The target is a bacterial Fido domain-containing protein. Its site here is a mostly helical patch edged by loops, and the binder is a nanobody.

Target sequence: MIQFPTLEEALELHQNLIQHFGGTKGIRDPGLLESALFRPQTGYYKDLAQMAAALMESLLLNHPFVDGNKRTAFFLTDIFLRMNGWKIKIEPQVGYHFIKKNLTGAEVRLPQIDKWIRKHLRRLRSETVS

Starting nanobody: QVQLQESGGGLVQAGSSLRLACAATGSDYRIVAMGWYRQAPGKQRGMVAIIISPSEIIYADSVKGRFTISRDNAKNTVYLQMNSLKPEDTATYYCHAGARRSSSLSVRYDLYWGQGTQVTVSS

Numbering runs sequentially along each chain. The target's helices present charged E34 and R39 alongside aromatic F38, while its loops add T6 and Y44. All structures and mutation effects here come from computational prediction, not measurement. Each step mutates the parent, the best nanobody so far.

## Step 1: R30W, R100N, Y109S

R30 in CDR1 and R100 in CDR3 form salt bridges with target E34. CDR3's Y109 hydrogen-bonds to target E34 and Q41 and lies against L37 and F38. What if all three change?

Result: Predicted affinity is much lower, and no reliable pose emerges. Removing three partners of target E34, including an aromatic ring, probably strips away an anchor.

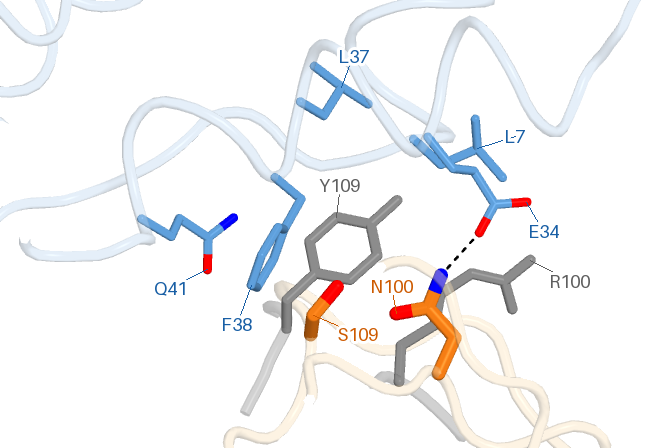
Y109S and R100N (old side chains gray, new orange) are shown with target E34, L37 and F38 (blue). The close-ups each come from a single predicted structure, whose polar contacts are dashed; the text goes by what most predictions agree on, which may be fewer bonds.

## Step 2: I58W, R108S, Y109M

I58 in CDR2 touches target Y44, while R108 in CDR3 meets target T6 and the F4 backbone. Can they change along with Y109?

Result: The trio is expected to hurt badly, and the nanobody cannot be placed with confidence. Losing Y109 is a suspect shared with step 1, though neither step isolates it.

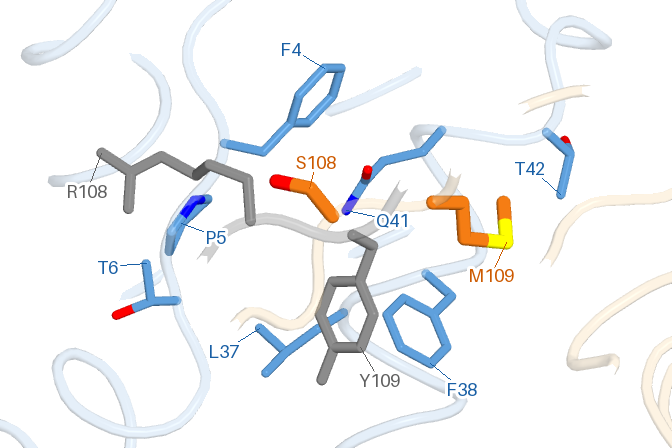
Y109M and R108S appear with target F4, T6, L37 and F38.

## Step 3: R108P, L111H

In CDR3, R108 hydrogen-bonds to the target's F4 backbone and L111 rests on target F38. How do proline and histidine compare?

Result: They are expected to enhance affinity, and this becomes the parent. P108 keeps contact with target T6, H111 touches target F38 and Q41, and nanobody H96 joins in at F38. Proline may stiffen the loop, and histidine may suit a spot that is part aromatic, part polar.

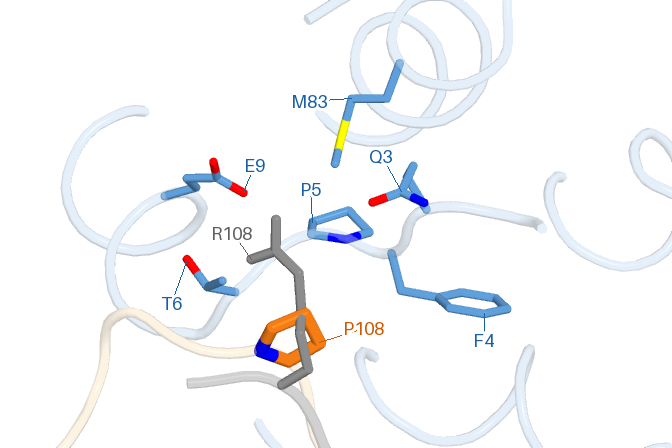
R108P is shown with target F4, P5 and T6.

## Step 4: E56L, R100K, S106R

E56 in CDR2 pairs with target R39 and hydrogen-bonds to target S58 and N62. In CDR3, R100 pairs with target E34, and S106 grazes target T6 and E8. What does rearranging the charges do?

Result: It is expected to reduce affinity sharply. K100 keeps its salt bridge and R106 adds one to target E8, but L56 merely leans on target R39. Losing the acid beside that arginine is a plausible cost.

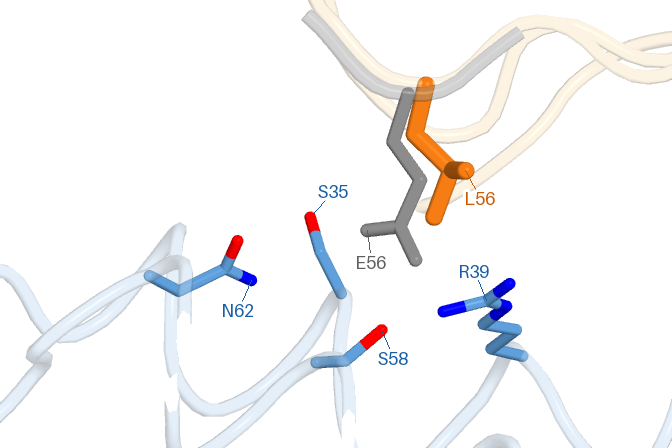
E56L appears with target S35, R39, S58 and N62.

## Step 5: G98S, S106E

CDR3's G98 only brushes target F38, as S106 does target T6 and E8. Is there room for larger residues?

Result: Predicted affinity is lower. S98 reaches target F38, but E106 finds no lasting partner, and the nanobody loses bonds to target S35, R39 and T42. Serine may crowd the interface, or target E8 may repel the glutamate.

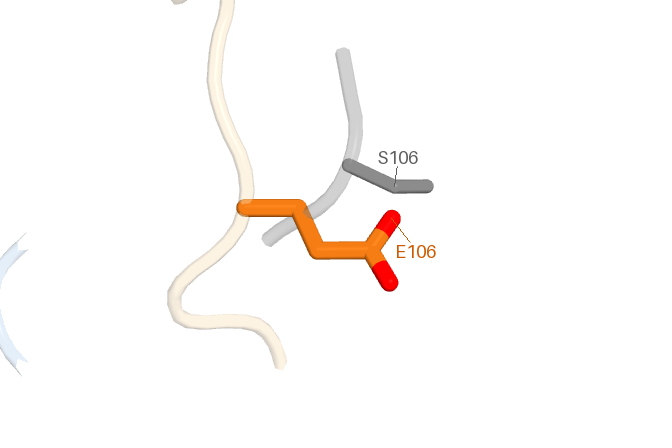
S106E is shown with the old binder laid onto the new pose and no target residue near enough to draw.

## Step 6: I58P, L105W

I58 touches target Y44, and CDR3's L105 holds target L7 and E8 through packing and backbone hydrogen bonds. Do these side chains matter?

Result: Predicted affinity is about the same, so the parent stays. P58 still meets target Y44, and W105 contacts target L7 and L11 with its backbone bonds intact. Those bonds may matter more than the side chain.

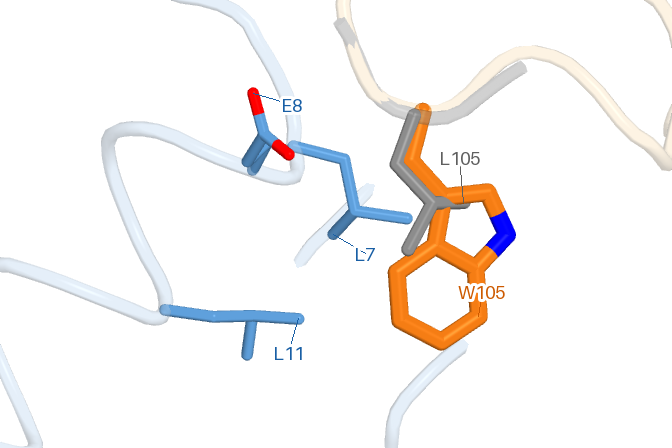
L105W appears with target L7, E8 and L11.

## Step 7: I58F, Y109N

I58 sits against target Y44, and Y109 spans target E34, L37 and F38. What if the first gains a ring and the second loses one?

Result: The pair is expected to hurt. N109 still hydrogen-bonds to target E34 but misses L37, F58 moves to target R39, and nanobody R30 loses its salt bridge. Asparagine seems to copy tyrosine's polarity without its coverage.

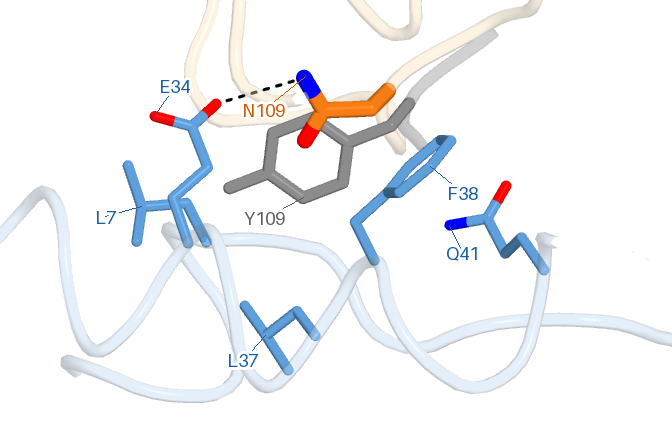
Y109N is shown with target E34, L37 and F38.

## Step 8: R30H, R100K, V107Y

Both arginines pair with target E34, while CDR3's V107 skims target T6. Can histidine and lysine stand in, with tyrosine at 107?

Result: This set is expected to reduce affinity. H30 hydrogen-bonds to target E34, but both salt bridges vanish, and Y107 adds no firm contact. Arginine's reach and broad charged tip probably fit that acid better.

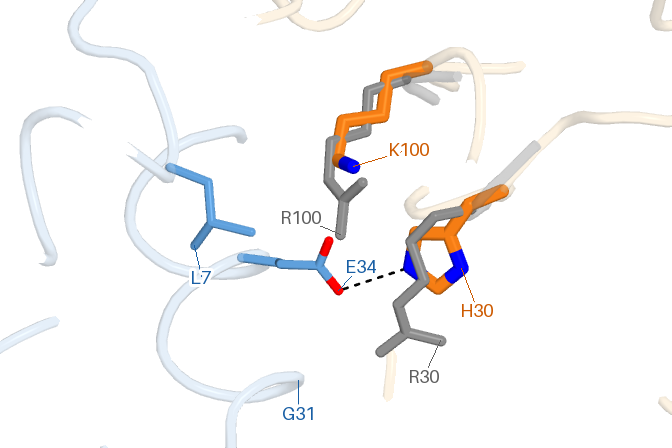
R30H and R100K appear with target L7, G31 and E34.

## Step 9: I52L, P54N, S104D

CDR2's I52 touches target S35, R39 and T42, whereas nearby P54 and CDR3's S104 have no consistent partner. What comes of a leucine and two polar replacements?

Result: Predicted affinity is higher, and all three mutations carry forward. N54 rests on target S35 and hydrogen-bonds to N62, which nanobody E56 releases. L52 stays on target R39, nanobody S53 bonds to the target's G31 backbone, and D104 remains unengaged. A better polar fit for CDR2 is plausible, though no mutation can claim sole credit.

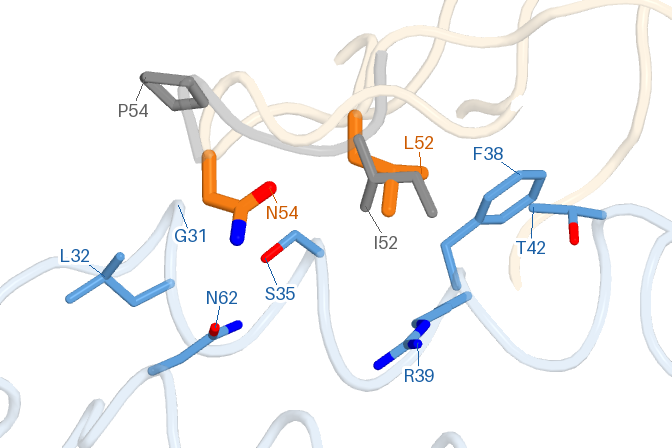
I52L and P54N are shown with target G31, S35, R39 and N62.

## Step 10: R100N, P108Y, Y109W

R100 pairs with target E34, P108 touches target T6, and Y109 hydrogen-bonds to target E34 and Q41. How does a more aromatic CDR3 fare?

Result: Predicted affinity is far lower. Y108 gains target Q3 and F4, and W109 packs broadly, but neither N100 nor W109 bonds to target E34. Extra bulk apparently cannot replace those polar links.

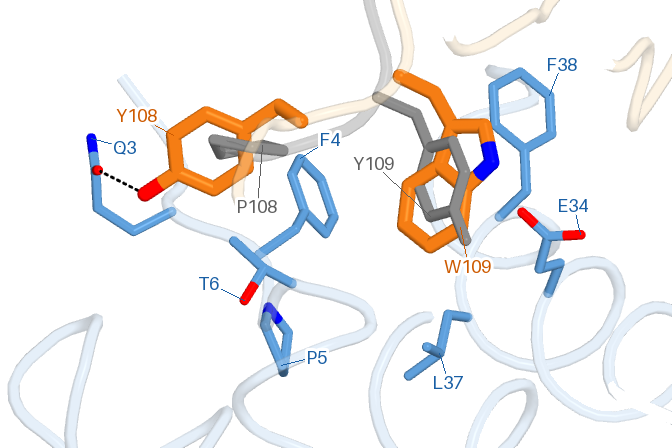
Y109W and P108Y appear with target Q3, F4, E34 and F38.

## Step 11: N54P, I58L, R100S

N54 contacts target S35 and N62, I58 target Y44, and R100 target E34. What if proline returns while the other two change?

Result: The combination is expected to hurt. P54 shifts to target L32, L58 shifts to target R39, and S100 hardly reaches target E34. The missing salt bridge, or lost hydrogen bonds to target N62 and Q41, could be responsible.

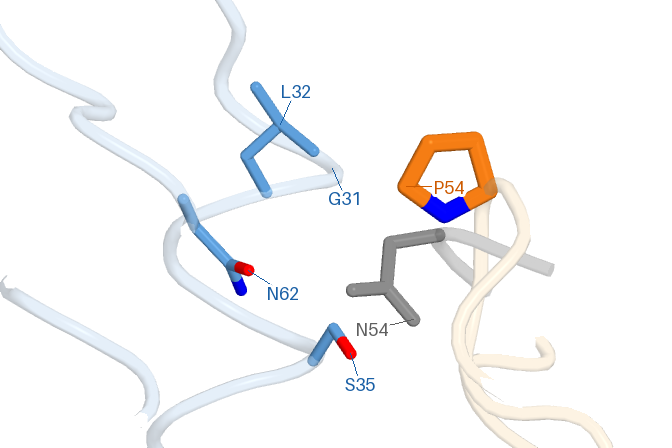
N54P is shown with target L32, S35 and N62.

## Step 12: P108S, H111Y

P108 meets target T6, while H111 lies on target F38 and hydrogen-bonds to Q41. What do two hydroxyl-bearing residues offer?

Result: They are expected to reduce affinity. S108 and Y111 bond to the target backbone at F4 and Q41 respectively, but nanobody positions 96 and 111 both let go of target F38. Tyrosine may be too large here, and serine may loosen the loop.

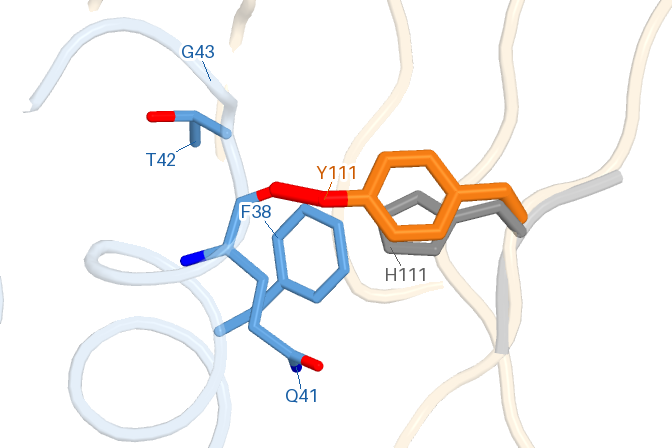
H111Y appears with target F38, Q41 and T42.

## Step 13: L52G, H111F

L52 leans on target R39, and H111 links target F38 and Q41. What if one loses its side chain and the other its polarity?

Result: Predicted affinity is much lower. The nanobody adopts a different pose, with F111 against a patch including target H20, F21 and F75. Less CDR2 packing and a ring unable to bond to target Q41 may undermine the original fit.

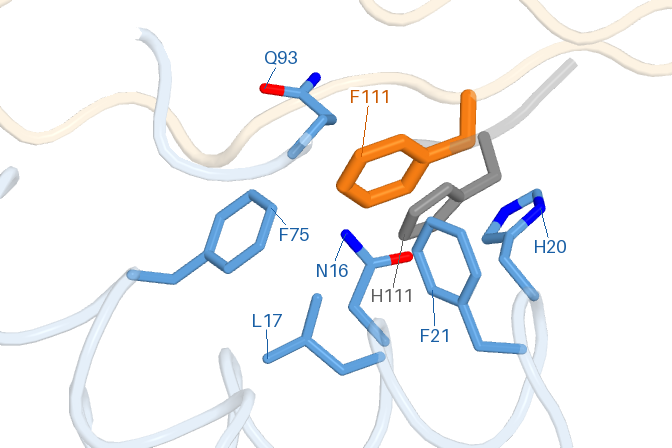
H111F is shown with target H20, F21 and F75, with the old binder laid onto the new pose.

## Step 14: V32K, N54R

CDR1's V32 nestles against target E34 and F38, and N54 bonds to target N62. Do long, positive side chains belong here?

Result: They are expected to hurt considerably. K32 hydrogen-bonds to target G31 and S35 but leaves F38, and R54 has no stable contact. Both positions may need more compact residues.

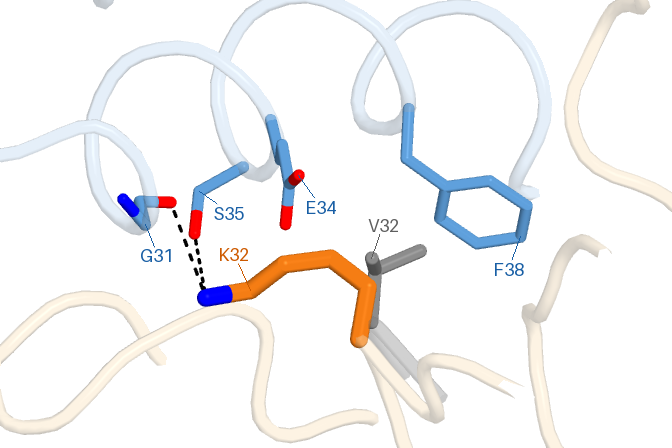
V32K appears with target G31, E34, S35 and F38.

## Step 15: I58H, G98I, S106Y

I58 contacts target Y44, G98 just reaches target F38, and S106 grazes target T6 and E8. What happens with a polar ring at 58 and bulk at the others?

Result: The set is expected to reduce affinity greatly, leaving no trustworthy pose whose contacts could explain why. Crowding at nanobody position 98 would be consistent with step 5.

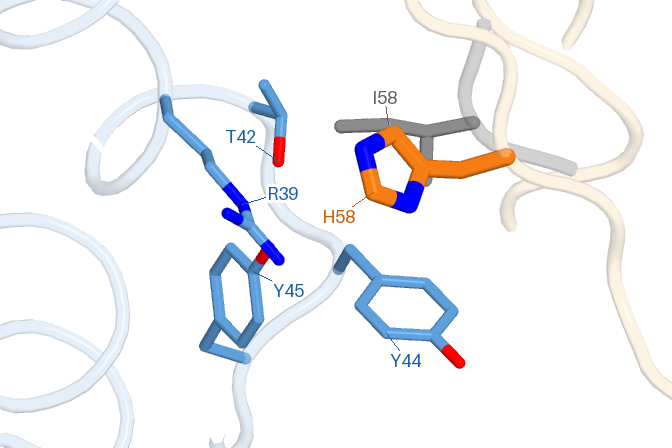
I58H is shown with target R39, T42, Y44 and Y45.

## What this target wants

The best design comes from step 9. It carries I52L, P54N, S104D, R108P and L111H, with a confidently modelled interface and higher predicted affinity than the start.

Final nanobody: QVQLQESGGGLVQAGSSLRLACAATGSDYRIVAMGWYRQAPGKQRGMVAIILSNSEIIYADSVKGRFTISRDNAKNTVYLQMNSLKPEDTATYYCHAGARRSSDLSVPYDHYWGQGTQVTVSS

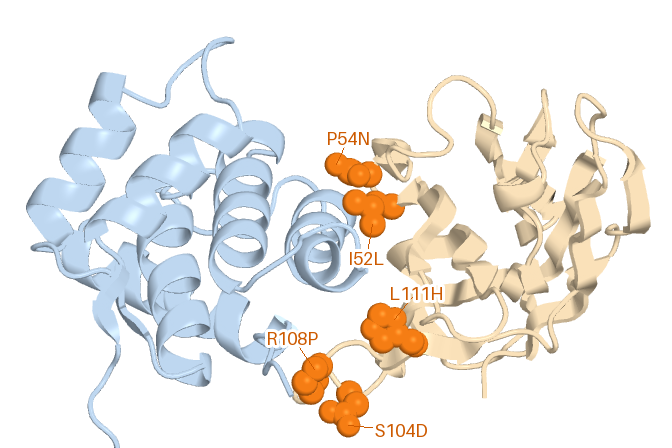
The final complex shows the target in pale blue and the nanobody in pale orange, with mutated side chains as orange spheres.

The predictions favor surrounding target E34 with two arginines, R30 and R100, plus the hydroxyl of Y109. They also favor covering target F38 with the nanobody's compact V32 and A33 and the rings of H96, Y109 and H111, the last two also bonding to target Q41. Further along the site, nanobody P108 rests on target T6, and position 105 appears to accept leucine or tryptophan.

In CDR2, the favored arrangement puts hydrophobic L52 and acidic E56 against target R39, small polar N54 by target S35 and N62, and a nonpolar residue at 58 on target Y44.

Because mutations always come in groups, individual blame is uncertain. Still, the predictions argue against replacing the nanobody's R30, E56, R100 or Y109, enlarging G98, putting larger rings at 111, or placing long positive residues at 32 and 54.